Designing a nanobody against a DUF86 protein

The target is a DUF86 domain-containing protein from Campylobacterota: MFKSNRDYKLYIEDIAFECKNIKKFIENITYGEFTENLEKVYAVAKAFENIGEAVKNIPKGLTENYPEIPWSEIAKMRDVLTHHYFGVDDKVLWDTLDEDFDEFEKAVNDMLSKLDNKS

The binder starts as this nanobody: EVQLVESGGGLVQPGGSLRLSCAASGFTLRIFAMSWVRQAPGKGLEWVATISGFDGDTYYVDSVKGRFTISRDNAKKSLYLQMNSLRAEDTAVYYCARNGSSSDDPRSGLNAHHRGQGTLVTVSS

Backbone model:
Amino acid sequence: MFKSNRDYKLYIEDIAFECKNIKKFIENITYGEFTENLEKVYAVAKAFENIGEAVKNIPKGLTENYPEIPWSEIAKMRDVLTHHYFGVDDKVLWDTLDEDFDEFEKAVNDMLSKLDNKS
Amino acid sequence: EVQLVESGGGLVQPGGSLRLSCAASGFTLRIFAMSWVRQAPGKGLEWVATISGFDGDTYYVDSVKGRFTISRDNAKKSLYLQMNSLRAEDTAVYYCARNGSSSDDPRSGLNAHHRGQGTLVTVSS
Repeated sequence: MFKSNRDYKLYIEDIAFECKNIKKFIENITYGEFTENLEKVYAVAKAFENIGEAVKNIPKGLTENYPEIPWSEIAKMRDVLTHHYFGVDDKVLWDTLDEDFDEFEKAVNDMLSKLDNKS
Repeated sequence: EVQLVESGGGLVQPGGSLRLSCAASGFTLRIFAMSWVRQAPGKGLEWVATISGFDGDTYYVDSVKGRFTISRDNAKKSLYLQMNSLRAEDTAVYYCARNGSSSDDPRSGLNAHHRGQGTLVTVSS
């Protein structure tokens, strides 16, 4: 339950932080290198789990301004990844990073920018 | 760039079957809810079926339940609609759509920002 504007802003900031971490984890590596490095696979999967948990705390009124982002599916990601990690499809993780991640990160940063402008 | 390209439409007799395909590119198919919607000549869009992202749950409009099956192949980046026991009222242009909103409503594919160009299915004697 959100009690103040500050509570959900912190979750959005956490998402932005996780996005930066993911980019560092996969910098300059290939899909093959990713799948053979268990430490990186776990780190990326954990970051996605953290993002999924944090997205649950963003007000629907804010996420509706970014309809290109599958917010409801992202919110489910922790439950799916945590429950089935040993069966997690590394290709799905990688393809998400390659194809969809930049749009998500841009949306998160834009959302933060608009919240900061109220000061 | 997000692209959706439908194929597999054609002319079929009542009681026949067709399998529609949708080739997806520019996004990870598994993480989006995907829908089929259709538009009969001179009518508005009608929602047909949805497959959710990670959960893979399927939803159908009542008029097609038991006859149509939505599925996907994430490795081939393809969405499918198997249509059996076709009826004249199934005649329409069928569109593949990517659901991308915050809504959990399967029918939100009617308002999708990304939709293909469509494939025509004609069910006629």

The site is a mostly helical surface that includes target residues Pro67 to His83 and Val92 to Phe104, mixing nonpolar and charged side chains. All structures and binding outcomes here are computed predictions, with nothing measured. Numbering runs sequentially along each chain and follows no antibody scheme. Each round makes a substitution in a binding loop (CDR1, CDR2 or CDR3) of the working design, the best so far, and is judged against that design.

What does Gly26→Arg do in CDR1? The starting nanobody has no reliable placement on the target, so Gly26 has no known partners. Predicted binding is about the same, and glycine stays. The placement remains uncertain, leaving no contacts to interpret.

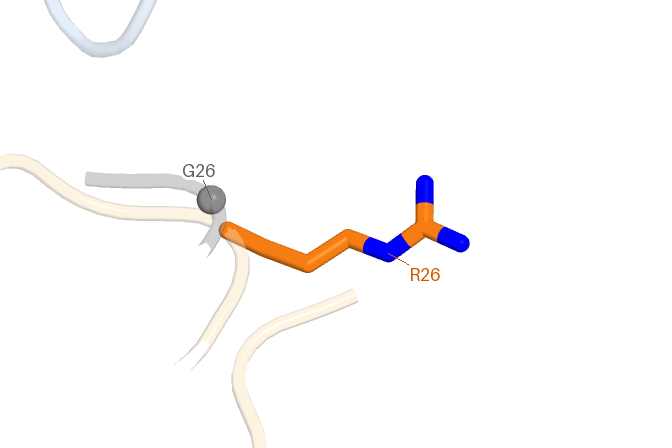
Gly26→Arg, with the old residue gray and the new one orange; target residues are blue in close-ups, but none is near enough to draw here. Here and below, any dashes link polar atoms that lie close in one sampled model; the description keeps to bonds found in a majority of the models.

How does Ile31→Tyr fare, further along CDR1? Ile31 likewise has no contacts that can be trusted. The variant is a poorer predicted binder and is dropped. It still finds no clear position on the target, so the cause is unknown.

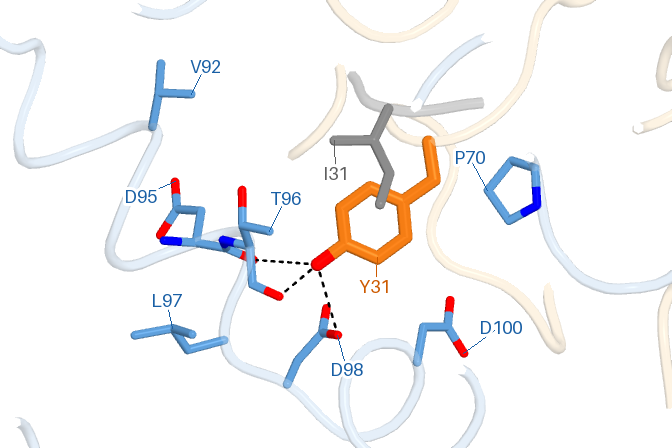
Ile31→Tyr, with target residues including Pro70, Thr96 and Asp98.

What about Ile31→Trp, replacing the same isoleucine? This is a better predicted binder and becomes the working design. The complex is now well defined: Trp31 rests against target Pro70, Ile74, Met77, Thr96, Asp100, Phe101 and Phe104, and hydrogen-bonds to target Asp98. Its broad double ring probably fills this largely hydrophobic patch in a way that neither isoleucine nor tyrosine can.

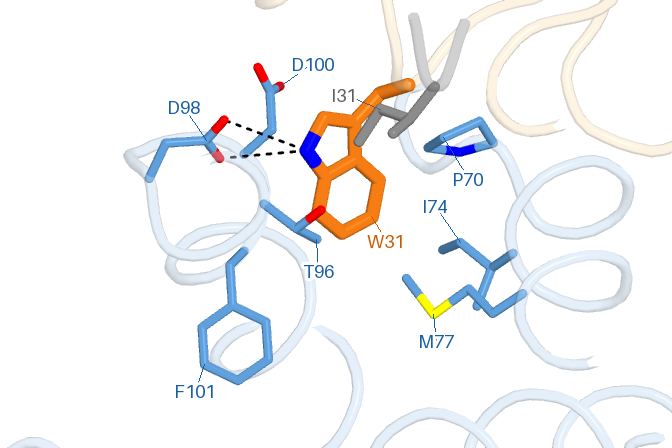
Ile31→Trp, with target residues including Pro70, Ile74, Asp98 and Phe101.

What happens with Leu29→Phe? Leu29, in CDR1, makes no lasting contact with the target. The result is a poorer predicted binder, so leucine stays. The placement becomes uncertain, which the direct contacts do not explain.

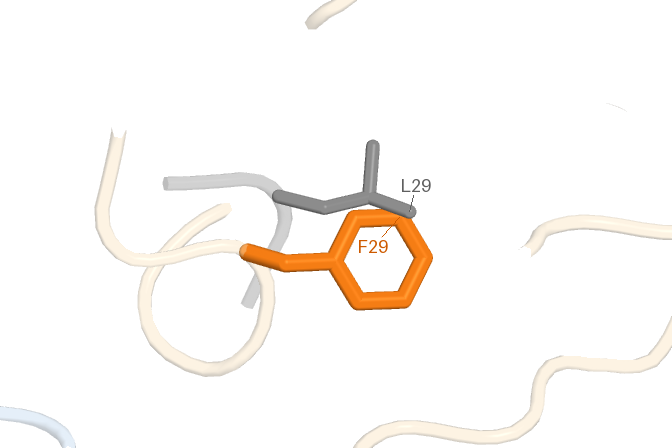
Leu29→Phe, with no target residue close enough to draw.

How does Arg98→Lys play out at the base of CDR3? Arg98 forms a salt bridge with target Glu68. Lysine gives a poorer predicted binder with no dependable placement, and arginine is kept. Both are positive, so arginine's reach or its flat, hydrogen-bonding tip may matter beyond charge.

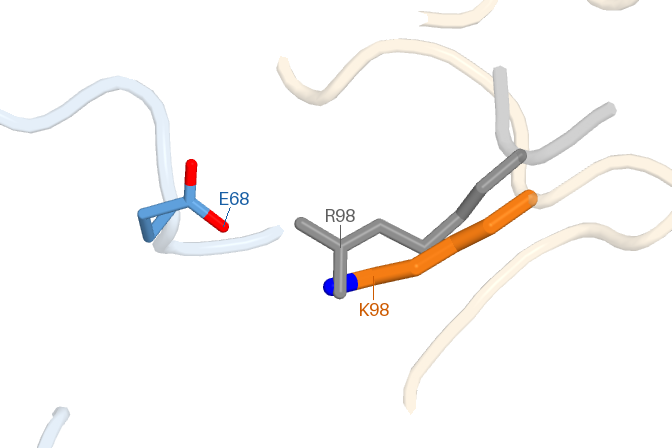
Arg98→Lys, with target Glu68.

What follows from Asp104→Tyr in CDR3? Asp104 only grazes target Ser72 and Lys76. The variant is a poorer predicted binder and is set aside. Its position is unresolved; perhaps the ring is too bulky, or the negative charge was useful near the target's lysine.

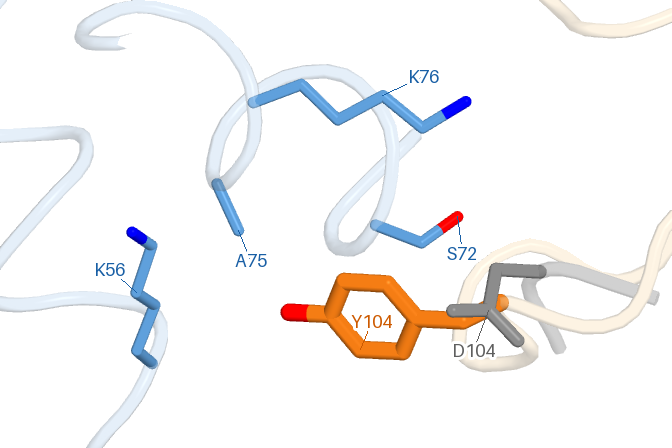
Asp104→Tyr, with target Lys56, Ser72, Ala75 and Lys76.

And Ser101→Leu, in the same loop? Ser101 lies against target Pro67 and hydrogen-bonds to its backbone, while its own backbone bonds to target Trp71 and Ser72. Leucine makes a far poorer predicted binder, so serine remains. No convincing complex forms, plausibly because a larger side chain pushes the closely paired backbones apart.

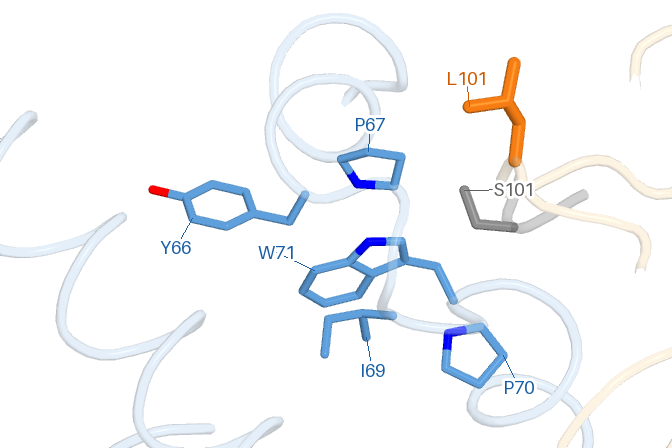
Ser101→Leu, with target residues including Pro67, Pro70 and Trp71.

What does Gly53→Ala do in CDR2? The backbone of Gly53 hydrogen-bonds to target Glu73. A far poorer predicted binder results, and glycine is retained. One added methyl group leaves the placement in doubt, suggesting either very little room or a backbone shape that favors glycine.

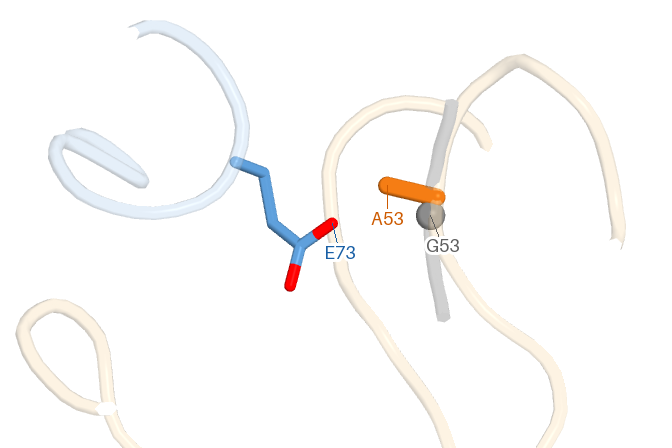
Gly53→Ala, with target Glu73.

How does Trp31→His compare? Trp31 covers the patch around target Pro70, Ile74 and Phe101 and hydrogen-bonds to target Asp98. The histidine version is a far poorer predicted binder, with no settled position, and tryptophan stays. Together with the tyrosine result, this suggests that an aromatic ring alone is insufficient and that the patch needs tryptophan's large nonpolar face.

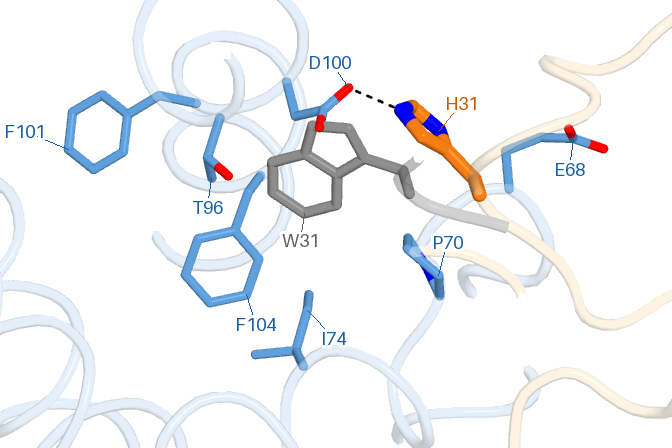
Trp31→His, with target residues including Pro70, Ile74, Phe101 and Phe104.

What about Phe32→Trp, next door in CDR1? Phe32 leans on target Pro70. This one is a better predicted binder and is carried forward. Trp32 spans target Glu68, Ile69 and Pro70, and that wider coverage of the loop probably helps.

Other contacts shift too. Binder Arg30 now meets target Asp95, binder Asp55 meets target Val80, and the backbone of binder Ser102 bonds to target Ser72. Hydrogen bonds from binder Thr28, Ser101 and His114 to target Asp98, Pro67 and Glu68, respectively, are lost.

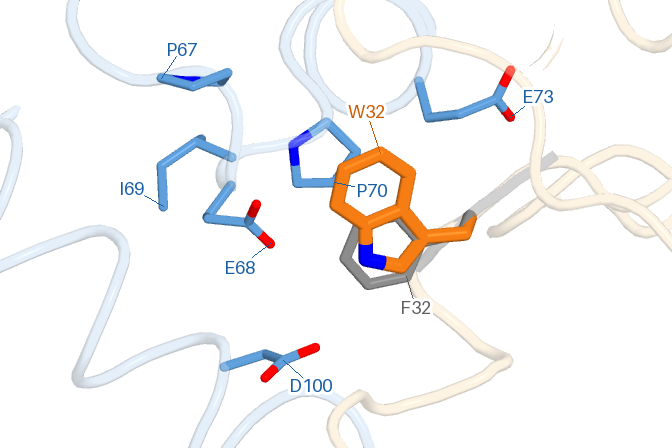
Phe32→Trp, with target residues including Glu68, Ile69 and Pro70.

What comes of Asp55→Phe in CDR2? Asp55 touches target Val80 and sits near target Glu73, which is also negative. The variant is a far better predicted binder and becomes the working design. Phe55 nestles against target Met77, Val80, His83 and Val92. Binder Asp57 gains a hydrogen bond to target His83, while binder Thr28 loses a backbone bond to target Asp100. The substitution likely both relieves charge repulsion and buries nonpolar surface, though this round cannot separate the two.

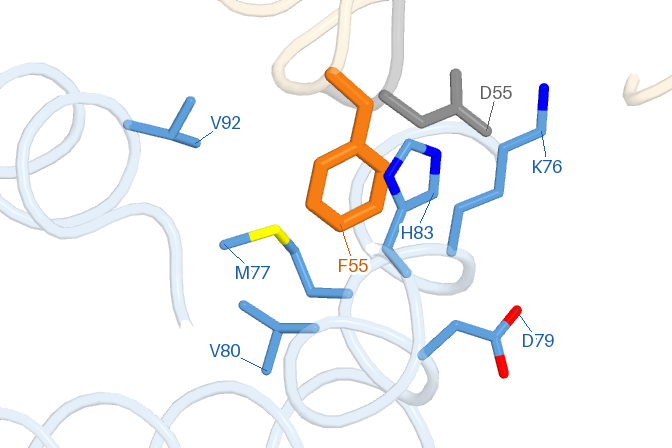
Asp55→Phe, with target residues including Met77, Val80, His83 and Val92.

How does Leu29→Phe behave with Trp32 and Phe55 in place? Leu29 still has no steady partner on the target. This time the variant is a comparable predicted binder, and it is not adopted. Phe29 just brushes target Asp100. Binder Thr28 and Lys77 pick up contacts with target Glu99, and binder Trp31 bonds to the backbone of target Thr96, but binder Phe55 leaves target Met77. These shifts may roughly cancel.

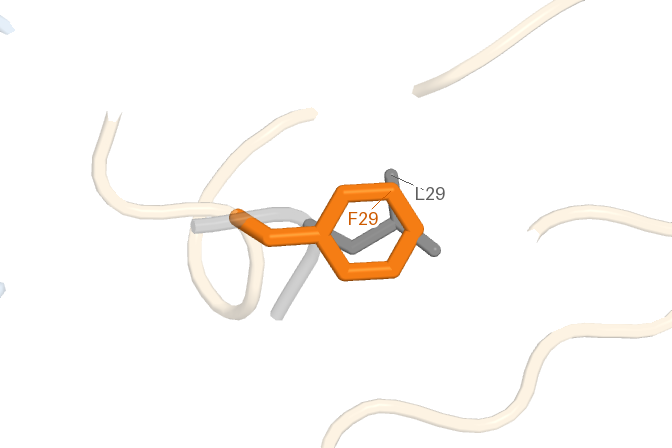
Leu29→Phe, with no target residue within drawing distance.

What does Gly100→Asn do in CDR3? Gly100 has no persistent target contact. Predicted binding is essentially unchanged, and glycine stays. Asparagine finds no steady partner either, so this position seems to contribute little directly.

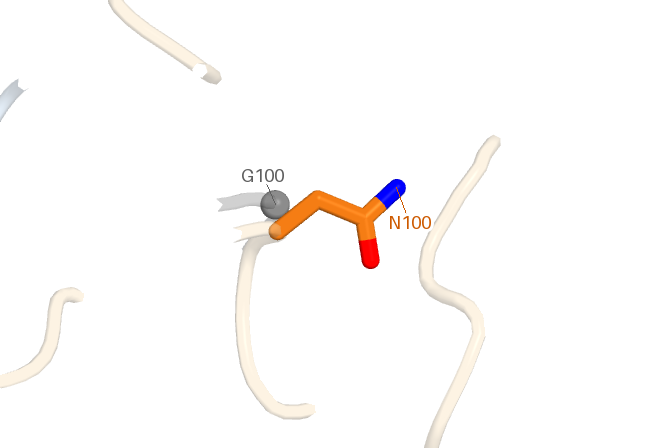
Gly100→Asn, with no target residue near enough to show.

How does Ser101→Thr fare? Ser101 now rests on target Pro67 and pairs its backbone with those of target Trp71 and Ser72. Threonine yields a poorer predicted binder and is dropped. It touches target Pro70 instead and still bonds to target Ser72, but the pairing with Trp71 disappears, as does the bond from binder Ser102 to Ser72. As with leucine, extra bulk appears to disturb the backbone fit.

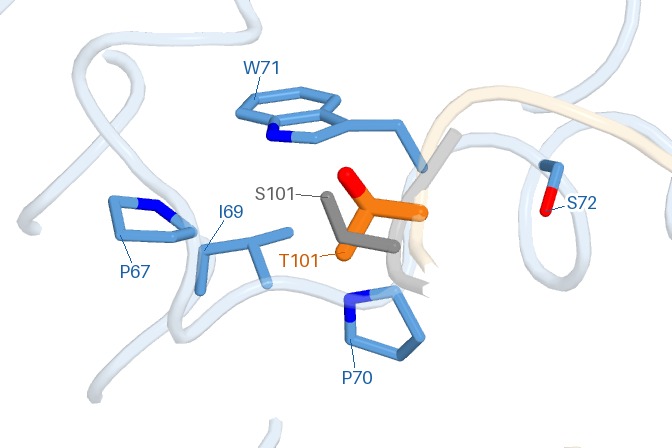
Ser101→Thr, with target residues including Pro67, Pro70, Trp71 and Ser72.

What happens with Phe54→Thr in CDR2? Phe54 presses against target Glu73, Ile74, Met77 and Thr96. The outcome is a far poorer predicted binder, so phenylalanine is kept. The nanobody can no longer be placed reliably, probably because small, polar threonine cannot cover the surface the ring did.

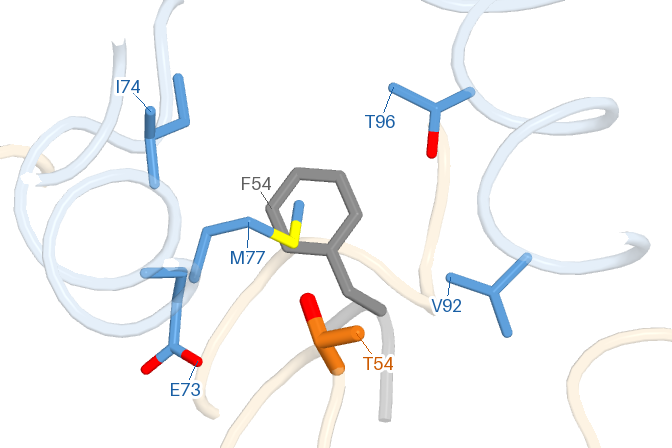
Phe54→Thr, with target Glu73, Ile74, Met77, Val92 and Thr96.

What is the effect of Arg30→Asn in CDR1? Arg30 forms salt bridges with target Asp95 and Asp98, and also lies against Asp95 and hydrogen-bonds to its backbone. The two versions are similar predicted binders, and arginine stays. Asn30 keeps only the backbone bond, while binder Trp31 gains hydrogen bonds to target Asp98 and the backbone of target Thr96. Those may compensate, or the salt bridges may add little.

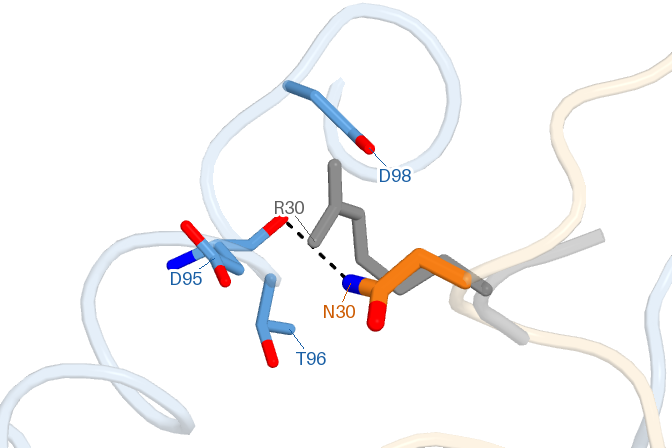
Arg30→Asn, with target Asp95, Thr96 and Asp98.

The best design overall carries Ile31→Trp + Phe32→Trp + Asp55→Phe. It is a far better predicted binder than the start, with a confidently modeled interface.

Its sequence is: EVQLVESGGGLVQPGGSLRLSCAASGFTLRWWAMSWVRQAPGKGLEWVATISGFFGDTYYVDSVKGRFTISRDNAKKSLYLQMNSLRAEDTAVYYCARNGSSSDDPRSGLNAHHRGQGTLVTVSS

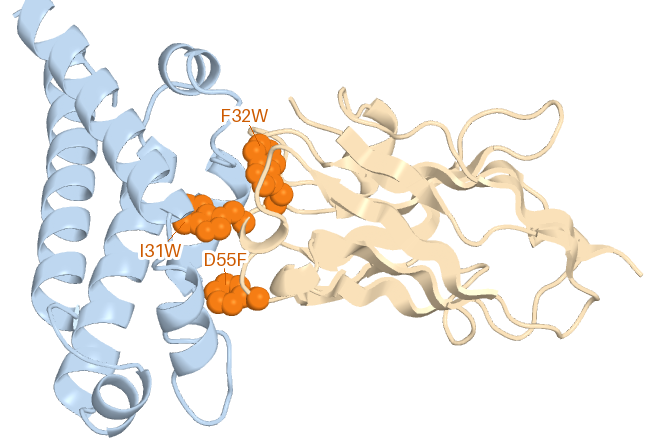
The whole final complex, with the target pale blue, the binder pale orange and the side chains of binder Trp31, Trp32 and Phe55 as orange spheres.

For this target, the predictions favor large aromatic side chains at particular spots in CDR1 and CDR2. Binder Trp31 suits the hydrophobic patch around target Ile74 and Phe101, and binder Trp32 covers the target loop from Glu68 to Pro70. Binder Phe54 and Phe55 extend that coverage across target Met77, Val80 and Val92.

They also favor small residues where the backbone makes the bonds: binder Gly53 at target Glu73, and binder Ser101 at target Trp71 and Ser72, supported by backbone bonds from binder Ser102 and Ser103. Binder Arg98 is preferred to lysine and Asp104 to tyrosine, while positions 30 and 100 tolerate asparagine. In the binder, the predictions argue against smaller side chains at 31 or 54, added bulk at 53 or 101, and leaving an acidic residue at 55 beside the target's Glu73.